The target was the phosphatidylglycerol/phosphatidylinositol transfer protein of Smittium culicis, taken as the sequence: MRLGNAILSPKPVKVADSKSVPLNEIITDESDTDDLMNIISVTLDPSYPKRGINISIEGKAEIKETIESASAHVIAKYGFITLIDRMYDLCQLLEENSDIRCPIAPGFHEIKVNATLSSFIPPGWFTVVATAKRDADEKQIGKVVALVKF

The starting design was a helical minibinder of 80 residues: QSYFEKEFEEFMETVKELKEEGNTEGIKEEAEKFYEKLLAEVEDEEVKEELKKLYELFKESGGNLKILYAMFFVFLLFNQ

Predicted starting complex, target first:
């Protein structure tokens, strides 16, 4: 799981339609306008992930309300094969991978994560869908979709 | 390169040879041995269940080696 801690990537989807907003070559923002997070940017270096090579991920987002506790639902697929379909404690993932801690205050936040991708990633298309929600009321924080070919 | 990565490479070489020989029963035996070895190392029940689902899919597919590769990748994601 070296897809750069998809949970640390911010997300939105919204309104009359959920516009897919590309954030970079890989990640599309599918969050709702009413979601608690407004993603400003997600920058990858290198801009396209490569098997066995380090990738740096820098995310910037605006949080609209306090988030005391949150969960992320992550579905990862290799072609039609489901590899991951799990709920994660988002606060725990943030603690393990960043300086951000719950409760998350409203305002601007920035995360930078490095990961080295496995040399054993099989060739083909991968999709990752990550949806984060605040635990207290299940209000959506954000949603992103990653699509990458290795 | 971890212990299991080396084991997987050796396993795949063995399976390729068996496939060239047309030895489907040999492939099933080697795949089951490797699957059981991976399963024994996993403590997380959700990961065990995912590995089991992938192994069953491998068998249902008639031995599609891409599925075994995906299974090993899931193991690496959660056990390294």
């Amino acid at each position: 799981m070296r897809l750069g801690n998809a949970i640390l990537s911010p997300k939105p989807v919204k309104v009359a339609d959920s516009k897919s907003v590309p954030l970079n070559e890989i990640i599309t923002d599918e969050s709702d306008t009413d979601d608690l997070m407004n993603i400003i940017s997600v920058t990858l270096d290198p801009s396209y992930p490569k098997r066995g090579i380090n990738i740096s991920i820098e995310g910037k987002a605006e949080i609209k309300e306090t988030i005391e506790s949150a969960s992320a639902h992550v579905i990862a697929k290799y072609g039609f094969i489901t590899l991951i379909d799990r709920m994660y404690d988002l606060c725990q993932l943030l603690e393990e991978n960043s300086d951000i801690r719950c409760p998350i205050a409203p305002g601007f936040h920035e995360i930078k994560v490095n990961a080295t991708l496995s040399s054993f990633i099989p060739p083909g298309w991968f999709t990752v869908v990550a949806t984060a929600k605040r635990d207290a009321d299940e209000k959506q924080i954000g949603k992103v979709v990653a699509l990458v070919k290795f | 390169q971890s212990y299991f990565e080396k084991e997987f490479e050796e396993f795949m070489e063995t399976v390729k040879e068996l496939k060239e020989e047309g030895n489907t029963e040999g492939i099933k035996e080697e795949a089951e041995k490797f699957y059981e070895k991976l399963l024994a190392e996993v403590e997380d029940e959700e990961v065990k269940e995912e590995l089991k689902k992938l192994y069953e899919l491998f068998k249902e597919s008639g031995g599609n080696l891409k599925i075994l590769y995906a299974m090993f990748f899931v193991f690496l994601l959660f056990n390294q």

The site on the target was largely hydrophobic and had two parts: strands bearing Tyr78, Leu83, Ile84, Arg86 and Phe126, and a loop bearing Phe120, Ile121 and Pro122. Helix 4 of the binder spanned both. Its Ala70 rested on target Tyr78, its Val74 on Leu83, and its Phe78 on Ile84 and Arg86, while its Phe73 reached Leu83, Ile121, Pro122 and Phe126. Binder Tyr69 met target Pro122 and Phe120, and the Phe120 ring was also surrounded by binder Phe72 and Leu76 and, from helix 1, Glu5, Phe8 and Glu9. Binder Glu50 lay against target Leu83, and binder Asp44 and Glu46 formed salt bridges with target Arg86.

Each variant carried one substitution in the binder and was compared with the incumbent, the best design up to that point. All structures and binding effects came from computation, not from measurement.

Introduced into the starting design, Phe73→Leu impaired predicted binding. The leucine kept target Pro122 and Phe126 but no longer reached Leu83 or Ile121, and the nearby binder residues Phe72 and Leu76 lost their hold on target Phe120. A smaller aliphatic side chain apparently could not fill the space between strands and loop as the ring had.

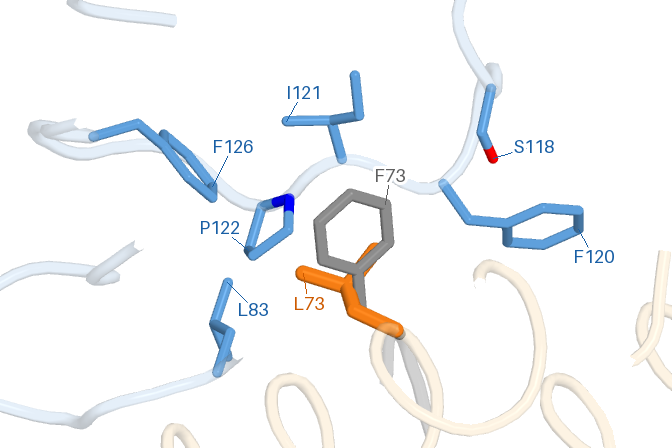
Binder Phe73→Leu, with the old side chain in gray, the new one in orange, and target residues including Leu83, Ile121, Pro122 and Phe126 in blue. The close-ups each come from a single predicted structure, whose polar contacts are dashed; the discussion ignores those that don't recur across predictions.

Applied to the incumbent, Val74→His strongly disfavored modelled binding. The valine had sat against target Leu83, whereas the variant could not be placed reliably on the target. A larger, polar imidazole was probably a poor partner for that leucine.

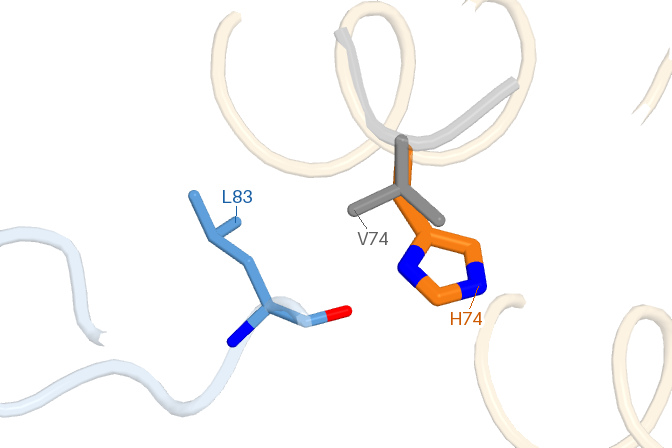
Binder Val74→His beside target Leu83.

Ala70→Gly in the binder was expected to lower affinity. Without its methyl group, the residue only grazed target Tyr78 and Leu83. Binder Leu54 gained a contact with target Leu83, but the salt bridge from binder Asp44 to target Arg86 disappeared. Both the lost packing on Tyr78 and the low helix propensity of glycine may have contributed.

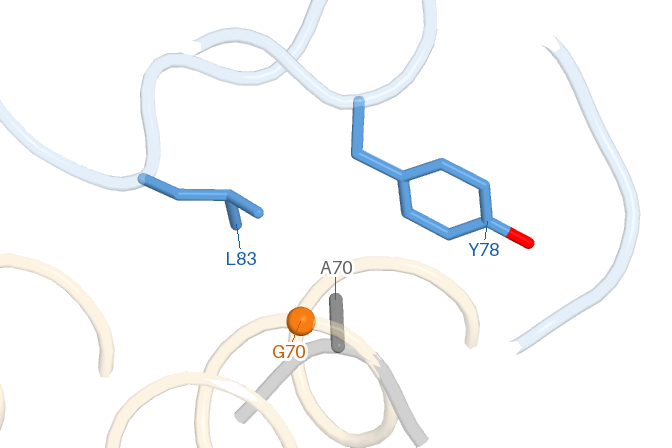
Binder Ala70→Gly with target Tyr78 and Leu83.

Gln1→Trp made predicted binding much weaker. The glutamine, at the binder's amino terminus, had only brushed target Phe120, yet with tryptophan there no dependable bound arrangement emerged. So marginal a contact did not explain so large a loss.

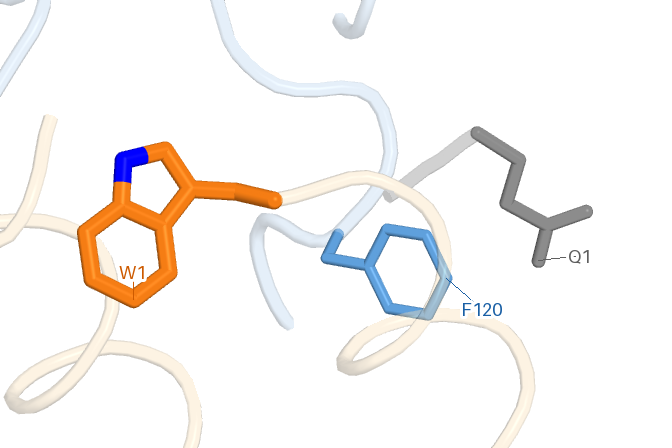
Binder Gln1→Trp, laid onto the earlier design's pose, near target Phe120.

Computed affinity after Ile67→Val stood about level with that of the incumbent. In helix 4, the valine settled against target Ile81, which the isoleucine had scarcely reached, while binder Phe78 lost contact with target Arg86. Gain and loss may have offset each other, and the substitution was not carried forward.

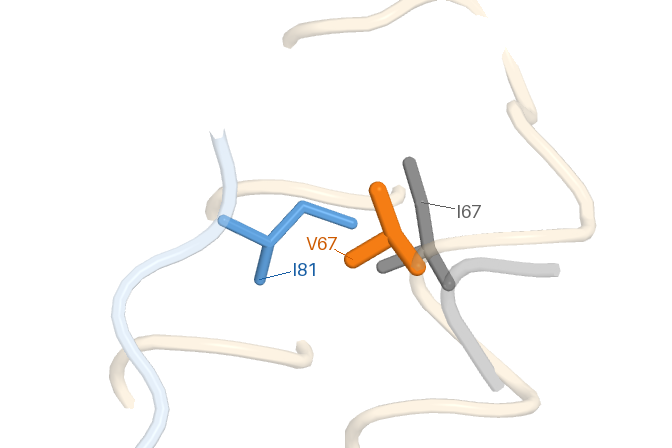
Binder Ile67→Val beside target Ile81.

The predicted effect of Phe73→Tyr on affinity was severely detrimental. Where phenylalanine had nestled among target Leu83, Ile121, Pro122 and Phe126, tyrosine gave no well-defined complex. The two differ only by a hydroxyl, which suggested that this nonpolar patch lacked either the room or a hydrogen-bonding partner for it.

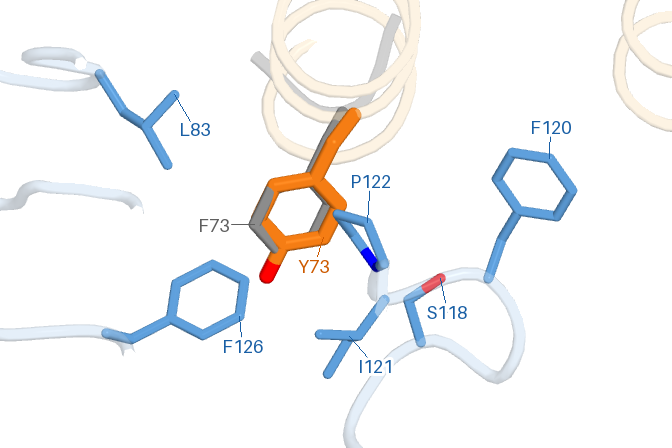
Binder Phe73→Tyr among target Leu83, Ile121, Pro122 and Phe126.

Swapped into the incumbent, Lys66→Asn boosted predicted binding. The lysine, in helix 4, had made only glancing contact with target Tyr78, whereas the asparagine lay against both Tyr78 and Pro123. Helix 3 also engaged further: binder Lys53 formed a hydrogen bond to the backbone of target Thr82, and binder Leu54 and Leu57 met target Leu83 and Ile81, respectively. Exchanging a long, charged side chain for a short, neutral one plausibly let the binder seat more closely along the strands. This variant became the incumbent.

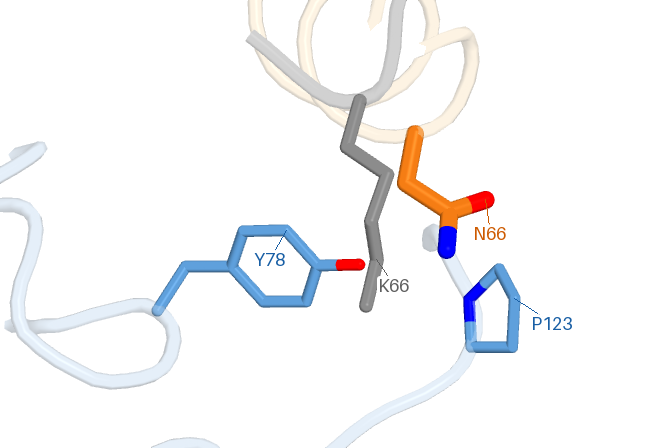
Binder Lys66→Asn with target Tyr78 and Pro123.

Applied to this new incumbent, Phe73→Val heavily disfavored computed binding. The ring had by now been in contact with target Ser118, Ile121, Pro122 and Phe126, and with valine the binder's placement became uncertain. A short, β-branched side chain was probably unable to span the same surface.

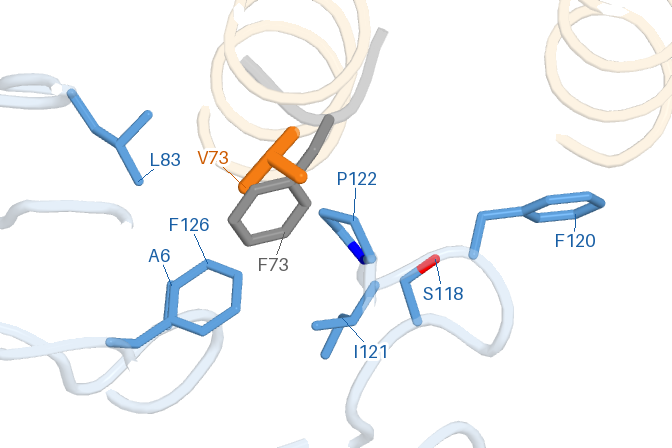
Binder Phe73→Val among target Ser118, Ile121, Pro122 and Phe126.

Ile67→Phe was expected to reduce affinity for the target. The phenylalanine pressed on target Ile81, which the isoleucine had only skimmed, and no other contact changed. The contacts therefore did not account for the decline, although together with the valine variant they indicated that touching Ile81 from this position was not sufficient for a gain.

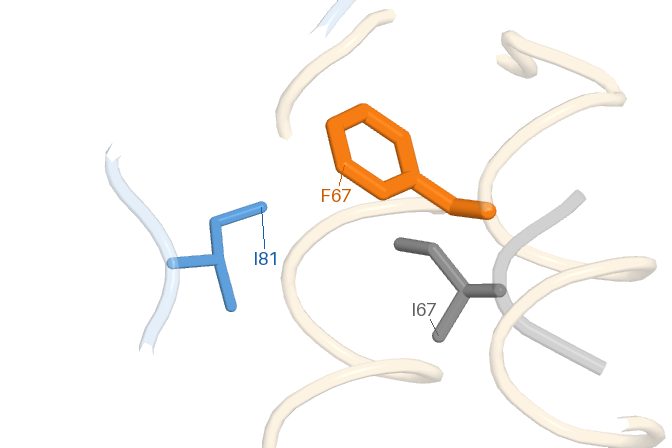
Binder Ile67→Phe beside target Ile81.

Phe73→Leu, now in the presence of Asn66, made modelled binding far weaker. In place of the ring's contacts with target Ser118, Ile121, Pro122 and Phe126, there was no trustworthy interface to examine. Leucine again seemed an inadequate filler, and it cost more here than in the starting design.

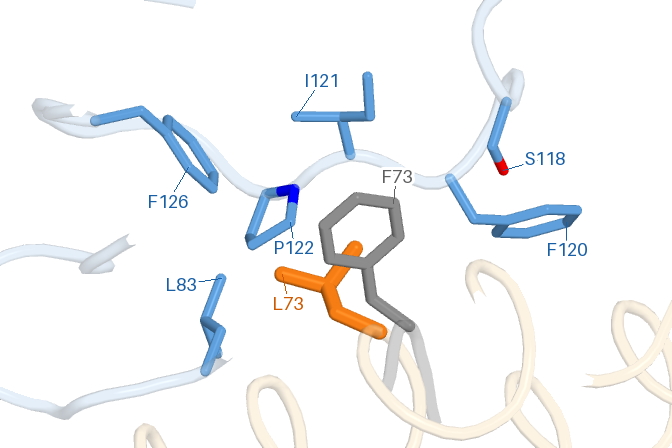
Binder Phe73→Leu with target Ser118, Ile121, Pro122 and Phe126.

Predicted affinity after Glu5→Ile fell far below that of the incumbent. The glutamate, in helix 1, had leaned on target Phe120, and the variant could not be positioned with any certainty. Although isoleucine might seem a natural partner for an aromatic ring, the flexible glutamate may have done better by offering its methylene groups to the ring while keeping its charge in solvent.

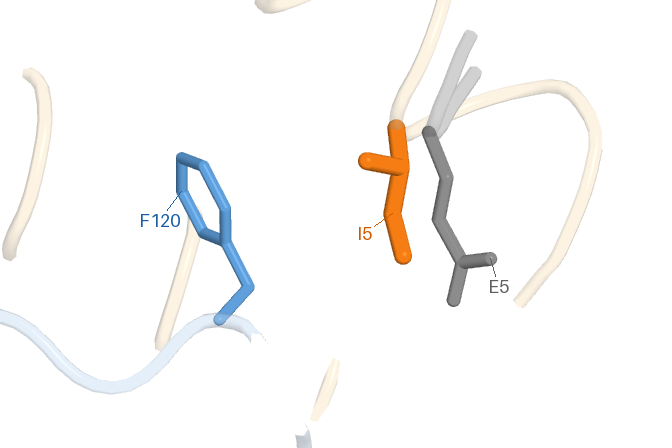
Binder Glu5→Ile beside target Phe120.

The computed effect of Phe73→His on affinity was highly detrimental. No credible binding mode remained once the phenyl ring was taken from target Ser118, Ile121, Pro122 and Phe126. Histidine is flat and aromatic but smaller and more polar, so the result suggested, as tyrosine had, that aromaticity alone was not enough.

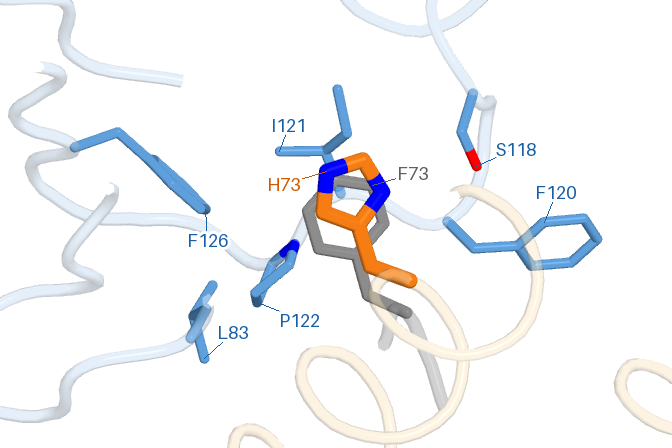
Binder Phe73→His among target Ser118, Ile121, Pro122 and Phe126.

Placed in the incumbent, Tyr69→Phe enhanced predicted binding. In that design the tyrosine, in helix 4, had rested only on target Pro122, whereas the phenylalanine lay along Phe120, Ile121, Pro122 and Pro123. Removing the hydroxyl probably let the ring settle onto this nonpolar loop without the cost of burying a polar group. The substitution was carried forward with Asn66.

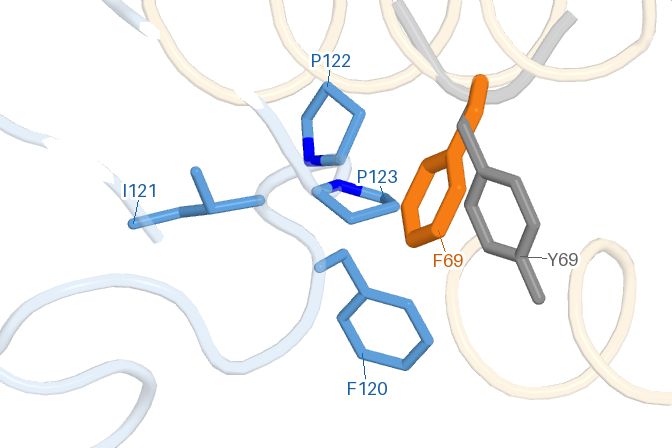
Binder Tyr69→Phe with target Phe120, Ile121, Pro122 and Pro123.

Added to that design, Leu68→Phe favored modelled binding. Neither residue made a persistent contact with the target, so the contacts offered no direct explanation. The larger side chain might have improved packing within the binder and steadied helix 4, but this remained conjecture. Phe68 joined Asn66 and Phe69 in the incumbent.

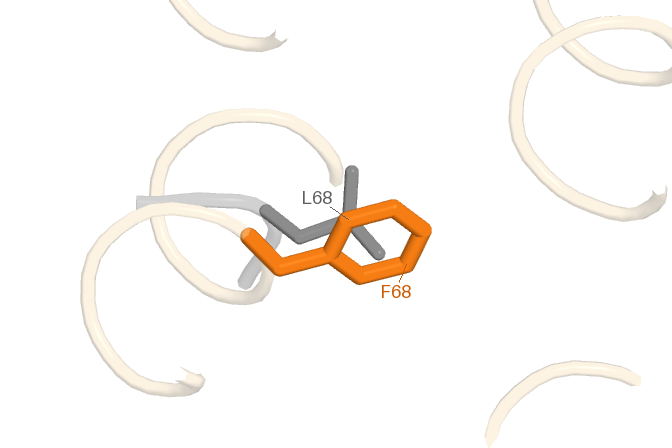
Binder Leu68→Phe, with no target residue close enough to be drawn.

Phe73→Val, made in this triply substituted binder, was expected to lower affinity. The valine touched target Phe120 and Ile121 but gave up the ring's contacts with Pro122 and Phe126. Binder Asn66 picked up target Pro122, while binder Phe69 lost target Ile121 and Pro123, and binder Leu76 lost target Phe120. The penalty was milder than before, perhaps because Phe68 and Phe69 helped to hold the complex together, but shortening residue 73 still appeared to disturb its neighbors.

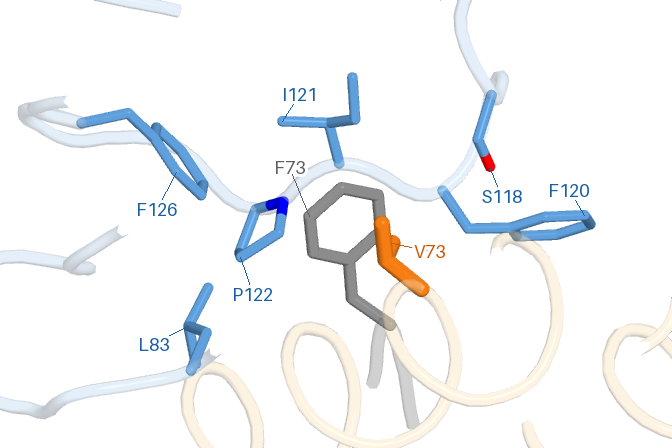
Binder Phe73→Val with target Phe120, Ile121, Pro122 and Phe126.

Val74→Ser made predicted binding weaker. The serine hardly reached target Leu83, against which the valine had fitted, and the salt bridge between binder Glu46 and target Arg86 was lost. Since both a larger and a smaller polar residue had fared worse than valine, this position seemed to need a nonpolar side chain.

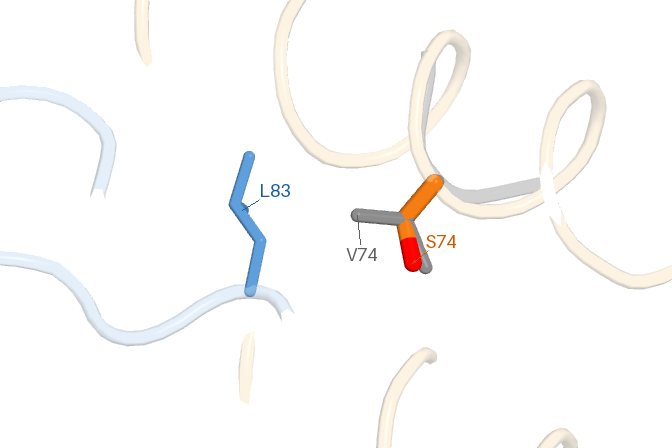
Binder Val74→Ser beside target Leu83.

The best design overall combined Lys66→Asn, Leu68→Phe and Tyr69→Phe. It was predicted to bind far better than the starting design, through a confidently modelled interface, and had the sequence: QSYFEKEFEEFMETVKELKEEGNTEGIKEEAEKFYEKLLAEVEDEEVKEELKKLYELFKESGGNLNIFFAMFFVFLLFNQ

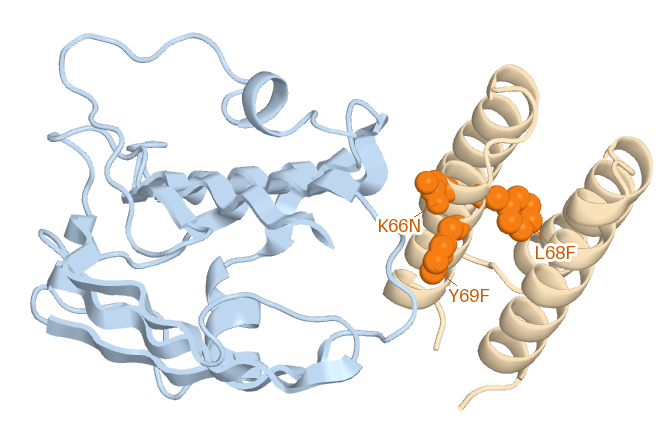
The whole final complex, with the target in pale blue, the binder in pale orange, and the substituted binder side chains Asn66, Phe68 and Phe69 as orange spheres.

Taken together, the predictions favored a binder whose helix 4 laid a closely fitted, mostly nonpolar face across the target's strands and loop. Phenylalanine was preferred at binder position 73, against target Ile121, Pro122 and Phe126, and at position 69, along the target loop from Phe120 to Pro123. Compact binder residues suited the strands: Asn66 and Ala70 on target Tyr78, and Val74 on target Leu83. Position 67 accepted isoleucine or valine, and phenylalanine helped at position 68 without steady contact with the target. Around this core, binder Glu5, Phe8, Glu9, Phe72 and Leu76 enclosed target Phe120, while helix 3 supplied packing on target Ile81 and Leu83, a hydrogen bond to the Thr82 backbone and a salt bridge to Arg86, although of these supporting positions only Glu5 was varied. The predictions argued against smaller or more polar side chains at binder position 73, polar ones at 74, glycine at 70, phenylalanine at 67, isoleucine at 5 and tryptophan at 1.